# Sequence changes in a minibinder against an NlpC/P60 protein

The target was an NlpC/P60 domain-containing protein from Rhodospirillales.

Target sequence: MNLDEAARAYLGTPWRHLGRSTTGLDCIGLVLLAARDAGRALPDPAPYAREPQGTRLLDGILEHAVRLSSAEPGDVLLFRMGLYGGHVGIASLHPAWGVPACIHAYAPHRRVVEQPVEGELAAALIGAFRLTE

Starting binder: MSLSEKYVETLPPKLSAVNKRFLAKLDARKARNGSLSPSDYEAAFDETMEDNPGLSPEQKTQAYKQADQILILRRRQ

Modelled complex:
Amino acid sequence: MNLDEAARAYLGTPWRHLGRSTTGLDCIGLVLLAARDAGRALPDPAPYAREPQGTRLLDGILEHAVRLSSAEPGDVLLFRMGLYGGHVGIASLHPAWGVPACIHAYAPHRRVVEQPVEGELAAALIGAFRLTE
Amino acid sequence: MSLSEKYVETLPPKLSAVNKRFLAKLDARKARNGSLSPSDYEAAFDETMEDNPGLSPEQKTQAYKQADQILILRRRQ
Repeated sequence: MNLDEAARAYLGTPWRHLGRSTTGLDCIGLVLLAARDAGRALPDPAPYAREPQGTRLLDGILEHAVRLSSAEPGDVLLFRMGLYGGHVGIASLHPAWGVPACIHAYAPHRRVVEQPVEGELAAALIGAFRLTE
Repeated sequence: MSLSEKYVETLPPKLSAVNKRFLAKLDARKARNGSLSPSDYEAAFDETMEDNPGLSPEQKTQAYKQADQILILRRRQ
């Protein structure tokens, strides 16, 4: 099972800082649970502030990943939010819009959503990482 | 009946009623804007949840998955 396929099971789950369950997830929580469901146990970088710095969100996780110049469905996406903040999601191909998208626990929408990577979200993208077997 | 309308009729009565409100909000947005963007679907869903404050968190999660299915069906029609 690919990471994006696993992540879609969590669509609509409420956003919650440091959330790690079907009753609430944050951006890292979604990545950890989707990876677990796909057969991978990743280290949890928690605790962290609501606006955690850059790639520190992926501390420990990057030892199990390679950085890529471009994303494919199932890759982990890293975004810059604000001056120093970080955010993560899972790259997908949107099943309705047919374009590159991100499945993520996204605080502005208060839940796990799948949204096209375009506009401000695309401009915020700073990295793509593929989990190794 | 459209595919999305047929789908909504298969749902339990309370969730069917909620999703009929969602469809109405989508139709109103399409009439105003000529088309529906991804943000229109999210906004229509948020407005639907605001109009139905008695839903449990689990029902809201179910409603979002149903709204996602409606999006898929409308894009294929």

All structures and outcomes here were computed, so better and worse refer to predictions rather than measured affinities.

## Round 1: Lys65Trp + Leu71Phe

The Lys65Trp + Leu71Phe form was predicted to perform far worse than the starting design, which remained the parent. In binder helix 4, Lys65 had hydrogen-bonded to the backbone of target Ala9, and Leu71 had rested against target Ala96 and Trp97. The variant could not be placed reliably, so crowding by the larger rings is only a guess.

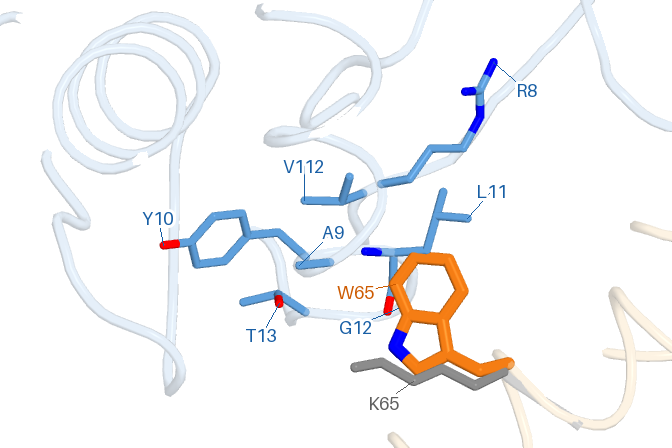
Lys65Trp overlaid on the parent's pose near target Ala9 and Leu11, with the old side chain gray, the new one orange and target residues blue. Here and below, any dashes link polar atoms that lie close in one sampled model; the text goes by what most predictions agree on, which may be fewer bonds.

## Round 2: Pro57Asp + Asp68Gln

Much tighter binding was computed for Pro57Asp + Asp68Gln, which became the parent. Pro57 had made no lasting contact, whereas Asp57 lay against target Pro14 and formed a salt bridge with target Arg16. Gln68 only grazed target His94 and Glu114, but removing a negative charge near that glutamate may have eased repulsion. Binder Asp46 also gained a hydrogen bond to target His109. Either change could have driven the improvement.

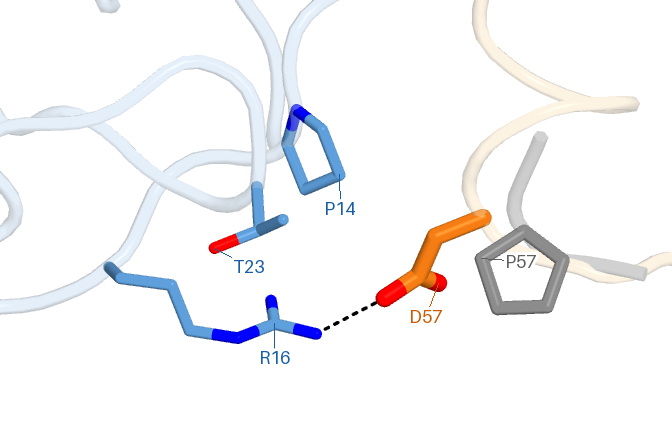
Pro57Asp beside target Pro14, Arg16 and Thr23.

## Round 3: Ser16Arg + Ala31Lys + Leu71Gln

Introducing Ser16Arg + Ala31Lys + Leu71Gln raised predicted affinity, and all three were carried forward. Gln71 preserved leucine's packing against target Ala96 and Trp97 while adding a hydrogen bond to Trp97. Binder Tyr64 gained one to the backbone of target Glu114. Since binder positions 16 and 31, in helix 2, made no stable contact, Gln71 is the likeliest contributor, though it was not tested alone.

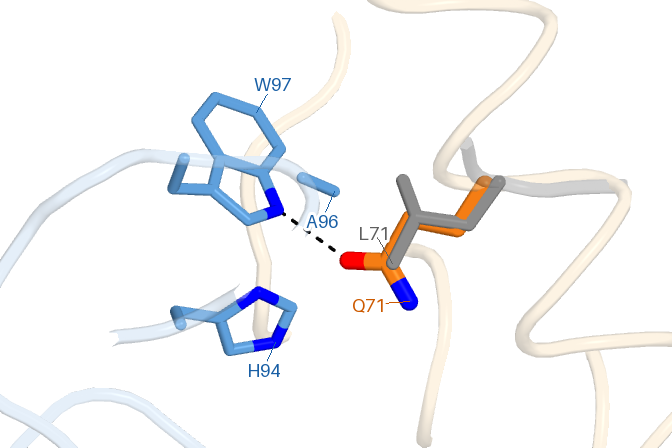
Leu71Gln with target His94, Ala96 and Trp97.

## Round 4: Pro38Val + Tyr64Gln

In the predictions, Pro38Val + Tyr64Gln fared far worse than the parent. Pro38, in binder helix 3, had sat against target Trp97 and Pro116. Tyr64 had spanned target Leu11, Gly12, Arg111 and Val113, a patch that glutamine probably could not cover as well. No dependable complex emerged to check this.

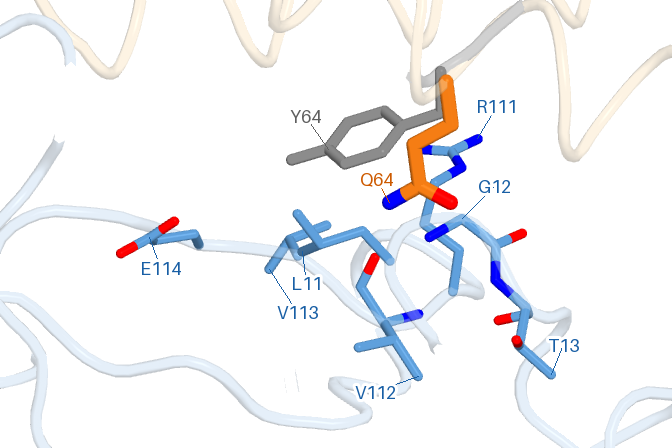
Tyr64Gln overlaid on the parent's pose, with target Leu11, Arg111 and Val113.

## Round 5: Gln71Val + Arg75His

Computed binding for Gln71Val + Arg75His was much weaker. Val71 still touched target Trp97, but its side chain could not hydrogen-bond. His75 kept arginine's packing against target Ala96 and Trp97 and supplied its own hydrogen bond to Trp97. With so much preserved, the contacts do not explain the size of the drop.

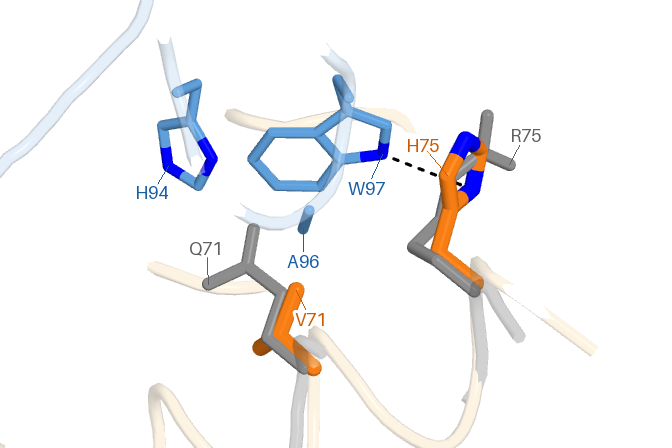
Gln71Val + Arg75His beside target Ala96 and Trp97.

## Round 6: Leu3Glu + Arg16Ser

Introducing Leu3Glu + Arg16Ser increased modelled affinity, giving a new parent with serine restored at binder position 16. Neither site held a target contact before or after. Elsewhere, binder Gln68 gained packing against target Pro95 and a hydrogen bond to target Glu114, but how the changes would cause that is unclear.

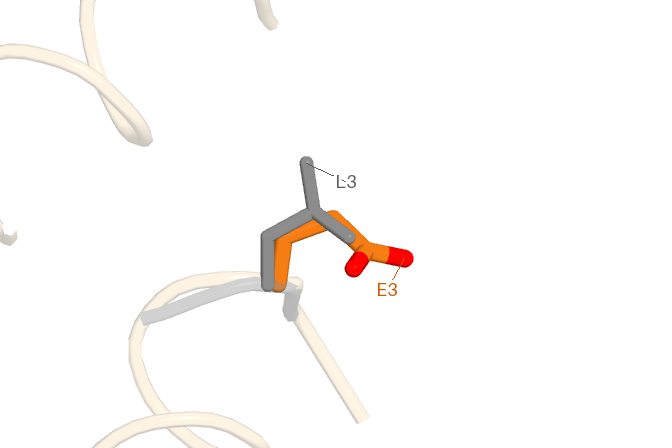
Leu3Glu, with no target residue near enough to draw.

## Round 7: Glu42Leu + Thr61Ile

The Glu42Leu + Thr61Ile form was predicted to perform on a par with the parent and was not kept. Leu42 packed against target His109, Val113 and Gln115, where glutamate had made only glancing contacts. Ile61 reached across target Gly12, Thr13 and Pro14 but gave up threonine's hydrogen bond to the Gly12 backbone. The extra packing may have offset that loss.

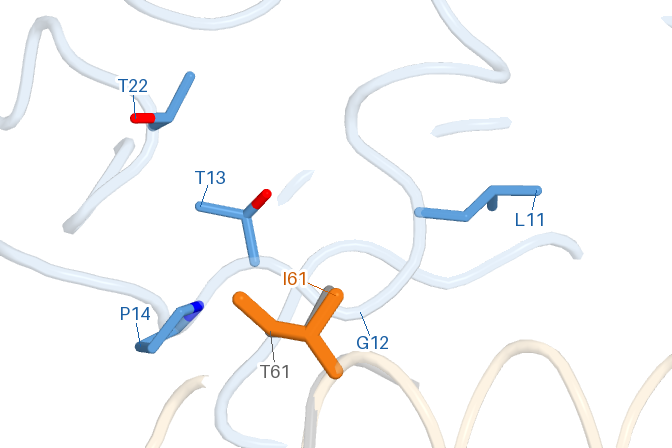
Thr61Ile with target Gly12, Thr13 and Pro14.

## Round 8: Phe45Val + Thr61Asn + Arg75Met

Far weaker binding was computed for Phe45Val + Thr61Asn + Arg75Met. Asn61 lost threonine's hold on target Gly12 with no new packing in return, and binder Tyr64 came away from target Leu11 and Val113. Val45 still met target Arg111, and Met75 still met target Ala96 and Trp97. Helix 4 may have been less well seated, but no single change can be blamed.

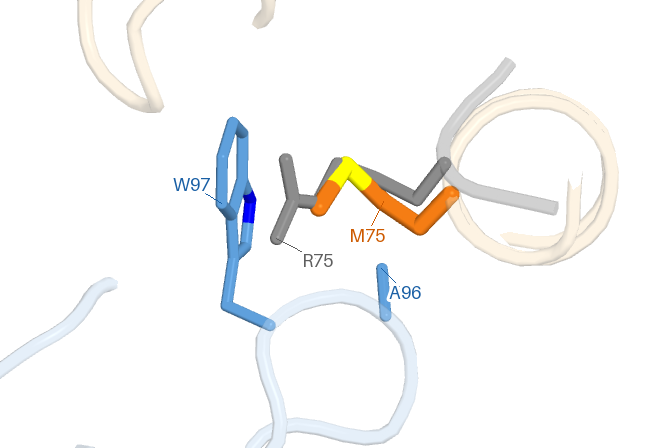
Arg75Met beside target Ala96 and Trp97.

## Round 9: Pro38Val + Arg75Glu

Introducing Pro38Val + Arg75Glu sharply lowered predicted affinity. Both positions kept their partners around target Trp97, so local contacts explain little. Farther away, binder Asp46 lost its hydrogen bond to target His109, as did binder Tyr64 to target Glu114. Losing proline's rigidity or reversing the charge at 75 may have shifted the binder.

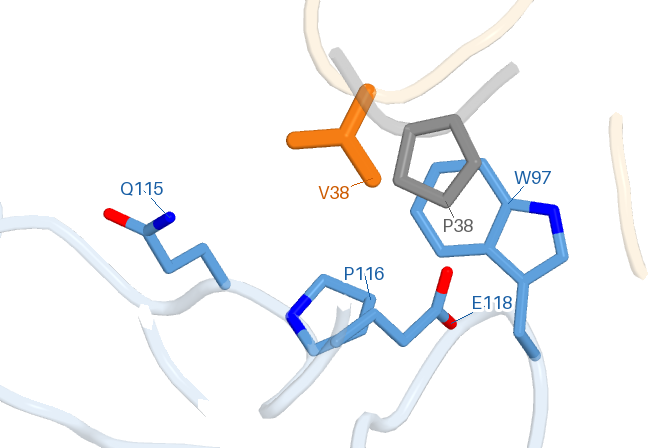
Pro38Val with target Trp97 and Pro116.

## Round 10: Asp46Phe + Tyr64Phe + Ile72Leu

As modelled, Asp46Phe + Tyr64Phe + Ile72Leu did far worse than the parent. Phe46 leaned on target His109 but forfeited aspartate's hydrogen bond there and its salt bridge to target Arg111. Phe64 retained the ring's packing but, lacking a hydroxyl, lost the bond to the target Glu114 backbone. Leu72 kept target Pro95 and let go of Ala96. Hydrophobic contact apparently could not replace the polar links.

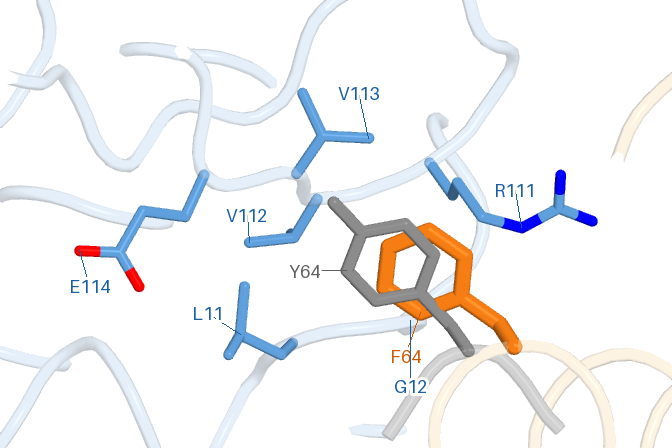
Tyr64Phe among target Leu11, Val113 and Glu114.

## Round 11: Asp46Thr + Met49Gln + Gln71Met

For Asp46Thr + Met49Gln + Gln71Met, computed binding was much weaker. Thr46 offered target Arg111 a hydrogen bond in place of a salt bridge, while Gln49, like methionine, only brushed that arginine. Met71 lay against target Ala96 and Trp97 without glutamine's hydrogen bond. A new salt bridge from binder Glu50 to target Arg110 seemingly failed to compensate.

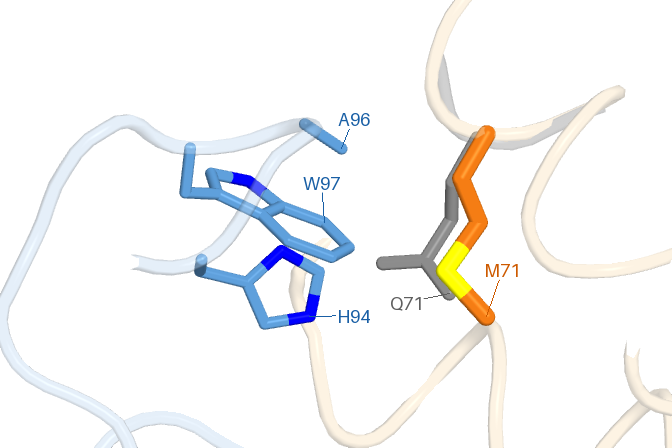
Gln71Met beside target His94, Ala96 and Trp97.

## Round 12: Phe45Ala + Gln68Arg

Introducing Phe45Ala + Gln68Arg lowered expected affinity. Ala45 hardly reached target Arg111, against which the phenyl ring had rested. Arg68 formed a salt bridge with target Glu114 but also approached target Arg8, whose like charge may have cancelled the benefit. Binder Tyr64 lost its hydrogen bond and part of its packing too.

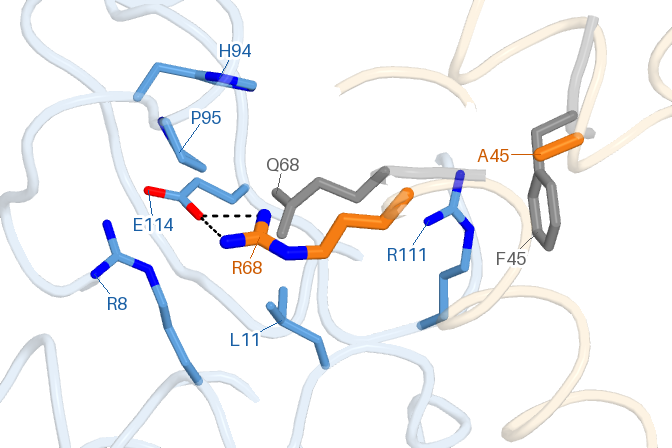
Phe45Ala + Gln68Arg with target Arg8, Arg111 and Glu114.

## Round 13: Asn19His + Met49Ile + Lys60Arg

The Asn19His + Met49Ile + Lys60Arg form came out about level with the parent in the predictions and was not adopted. Binder positions 19 and 60 had no persistent contact in either version, and position 49 still only skimmed target Arg111. Binder Gln68 lost its contacts with target Pro95 and Glu114, suggesting that these were dispensable.

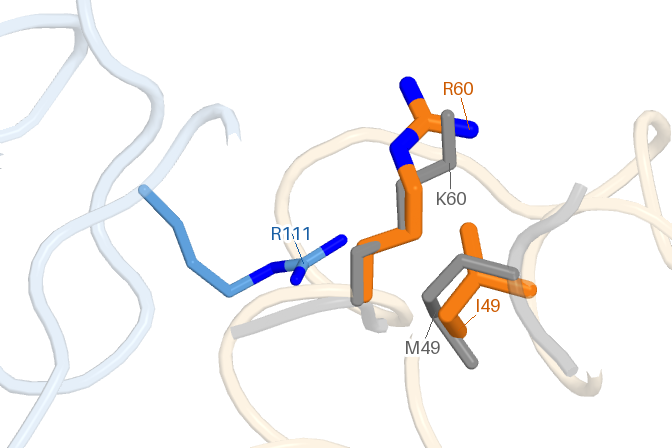
Met49Ile + Lys60Arg, shown with target Arg111.

## Round 14: Tyr64Glu + Gln68Lys + Gln71Ile

Much weaker binding was computed for Tyr64Glu + Gln68Lys + Gln71Ile. The changes removed the ring that had covered target Leu11 and Val113, along with the amides bonded to target Glu114 and Trp97. A carboxylate probably suited tyrosine's partly hydrophobic site poorly, but the variant's placement was too uncertain to assign contacts.

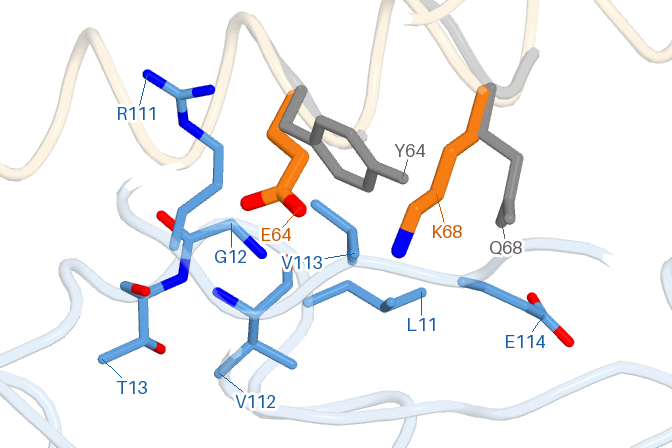
Tyr64Glu + Gln68Lys overlaid on the parent's pose near target Leu11, Val113 and Glu114.

## Round 15: Glu42Asn + Tyr64Met

Introducing Glu42Asn + Tyr64Met greatly reduced predicted affinity. Asn42 settled against target His109. Met64 kept target Leu11, Gly12 and Arg111 but lacked tyrosine's contacts with Val113 and the Glu114 backbone. Binder Asp57 and Thr61 also came off target Pro14 and Gly12, suggesting that a flexible chain anchored helix 4 less well than the ring.

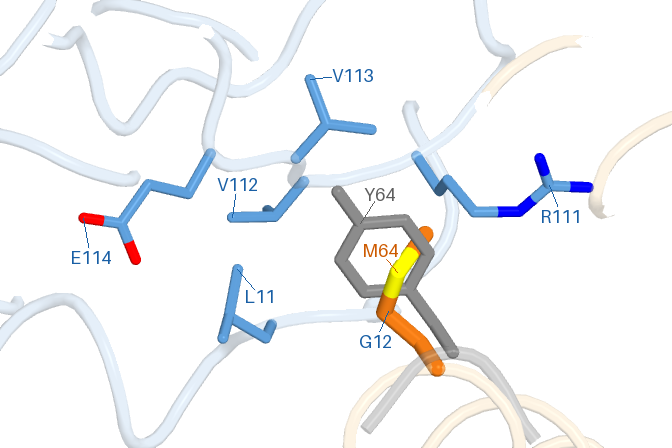
Tyr64Met among target Leu11, Gly12, Arg111 and Val113.

## Round 16: Glu42Arg + Arg75Val

The Glu42Arg + Arg75Val form was predicted to perform far worse than the parent. No trustworthy binding arrangement was found. Arg42 may have brought positive charge too near target Arg111, and the short Val75 may have covered target Ala96 and Trp97 less well than arginine had.

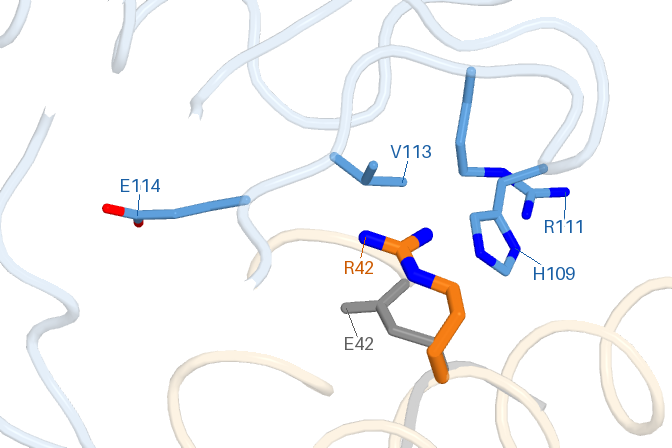
Glu42Arg overlaid on the parent's pose, with target His109, Arg111 and Glu114.

## Round 17: Asp46Leu + Met49Glu + Arg75Trp

Computed binding for Asp46Leu + Met49Glu + Arg75Trp was far weaker. Glu49 gained salt bridges to target Arg110 and Arg111, and Trp75 kept arginine's packing while bonding to the backbone of target Ala96. However, Leu46 lost aspartate's polar links to target His109 and Arg111, and binder Lys65 and Gln68 lost their hydrogen bonds. An acid at 49 apparently could not stand in for one at 46, at least alongside Trp75.

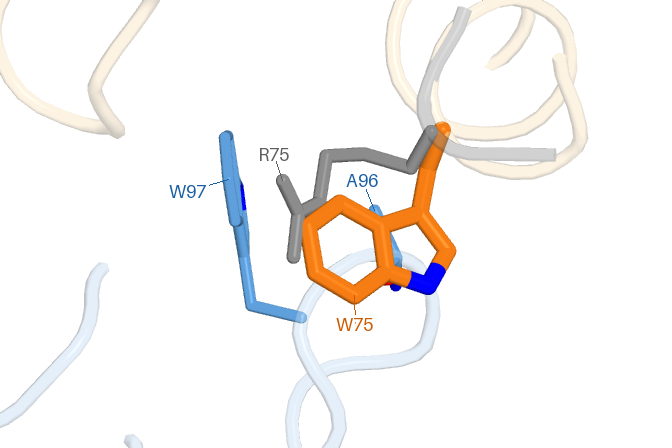
Arg75Trp beside target Ala96 and Trp97.

## The resulting design and what the target wants

The best design was the parent from round 6, carrying Leu3Glu + Ala31Lys + Pro57Asp + Asp68Gln + Leu71Gln. It was predicted to be far better than the start, with a confidently modelled interface.

Final binder: MSESEKYVETLPPKLSAVNKRFLAKLDARKKRNGSLSPSDYEAAFDETMEDNPGLSDEQKTQAYKQAQQIQILRRRQ

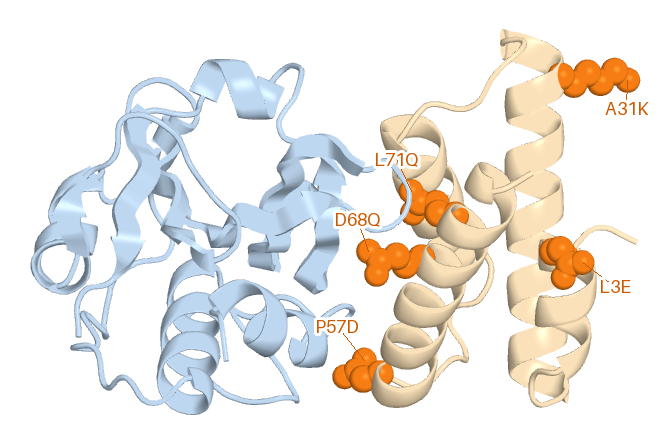
The whole final complex, with the target pale blue, the binder pale orange and side chains that differ from the start as orange spheres.

Every round combined changes, so preferences at single positions are inferences. Most consistently, the predictions favored tyrosine at binder position 64, with its ring across target Leu11, Gly12, Arg111 and Val113 and a hydrogen bond to the Glu114 backbone. They also favored aspartate at 46, paired with target His109 and Arg111, and a large ring at 45 against that arginine.

Around target Pro95, Ala96 and Trp97, they favored packing from binder Pro38, Tyr41, Ile72 and Arg75, plus a hydrogen-bonding amide at 71. Elsewhere on helix 4, the preferred set was aspartate at 57, threonine at 61 (isoleucine was tolerated alongside Leu42), lysine at 65 and neutral glutamine at 68.

The predictions argued against replacing binder Asp46, Tyr64 or Arg75, since every variant that did so fell far behind. Valine at 38, small residues at 45, positive charge at 42 or 68 and a return to hydrophobic residues at 71 also appeared only in poorer variants. Added salt bridges or hydrogen bonds did not rescue designs that gave up these favored side chains.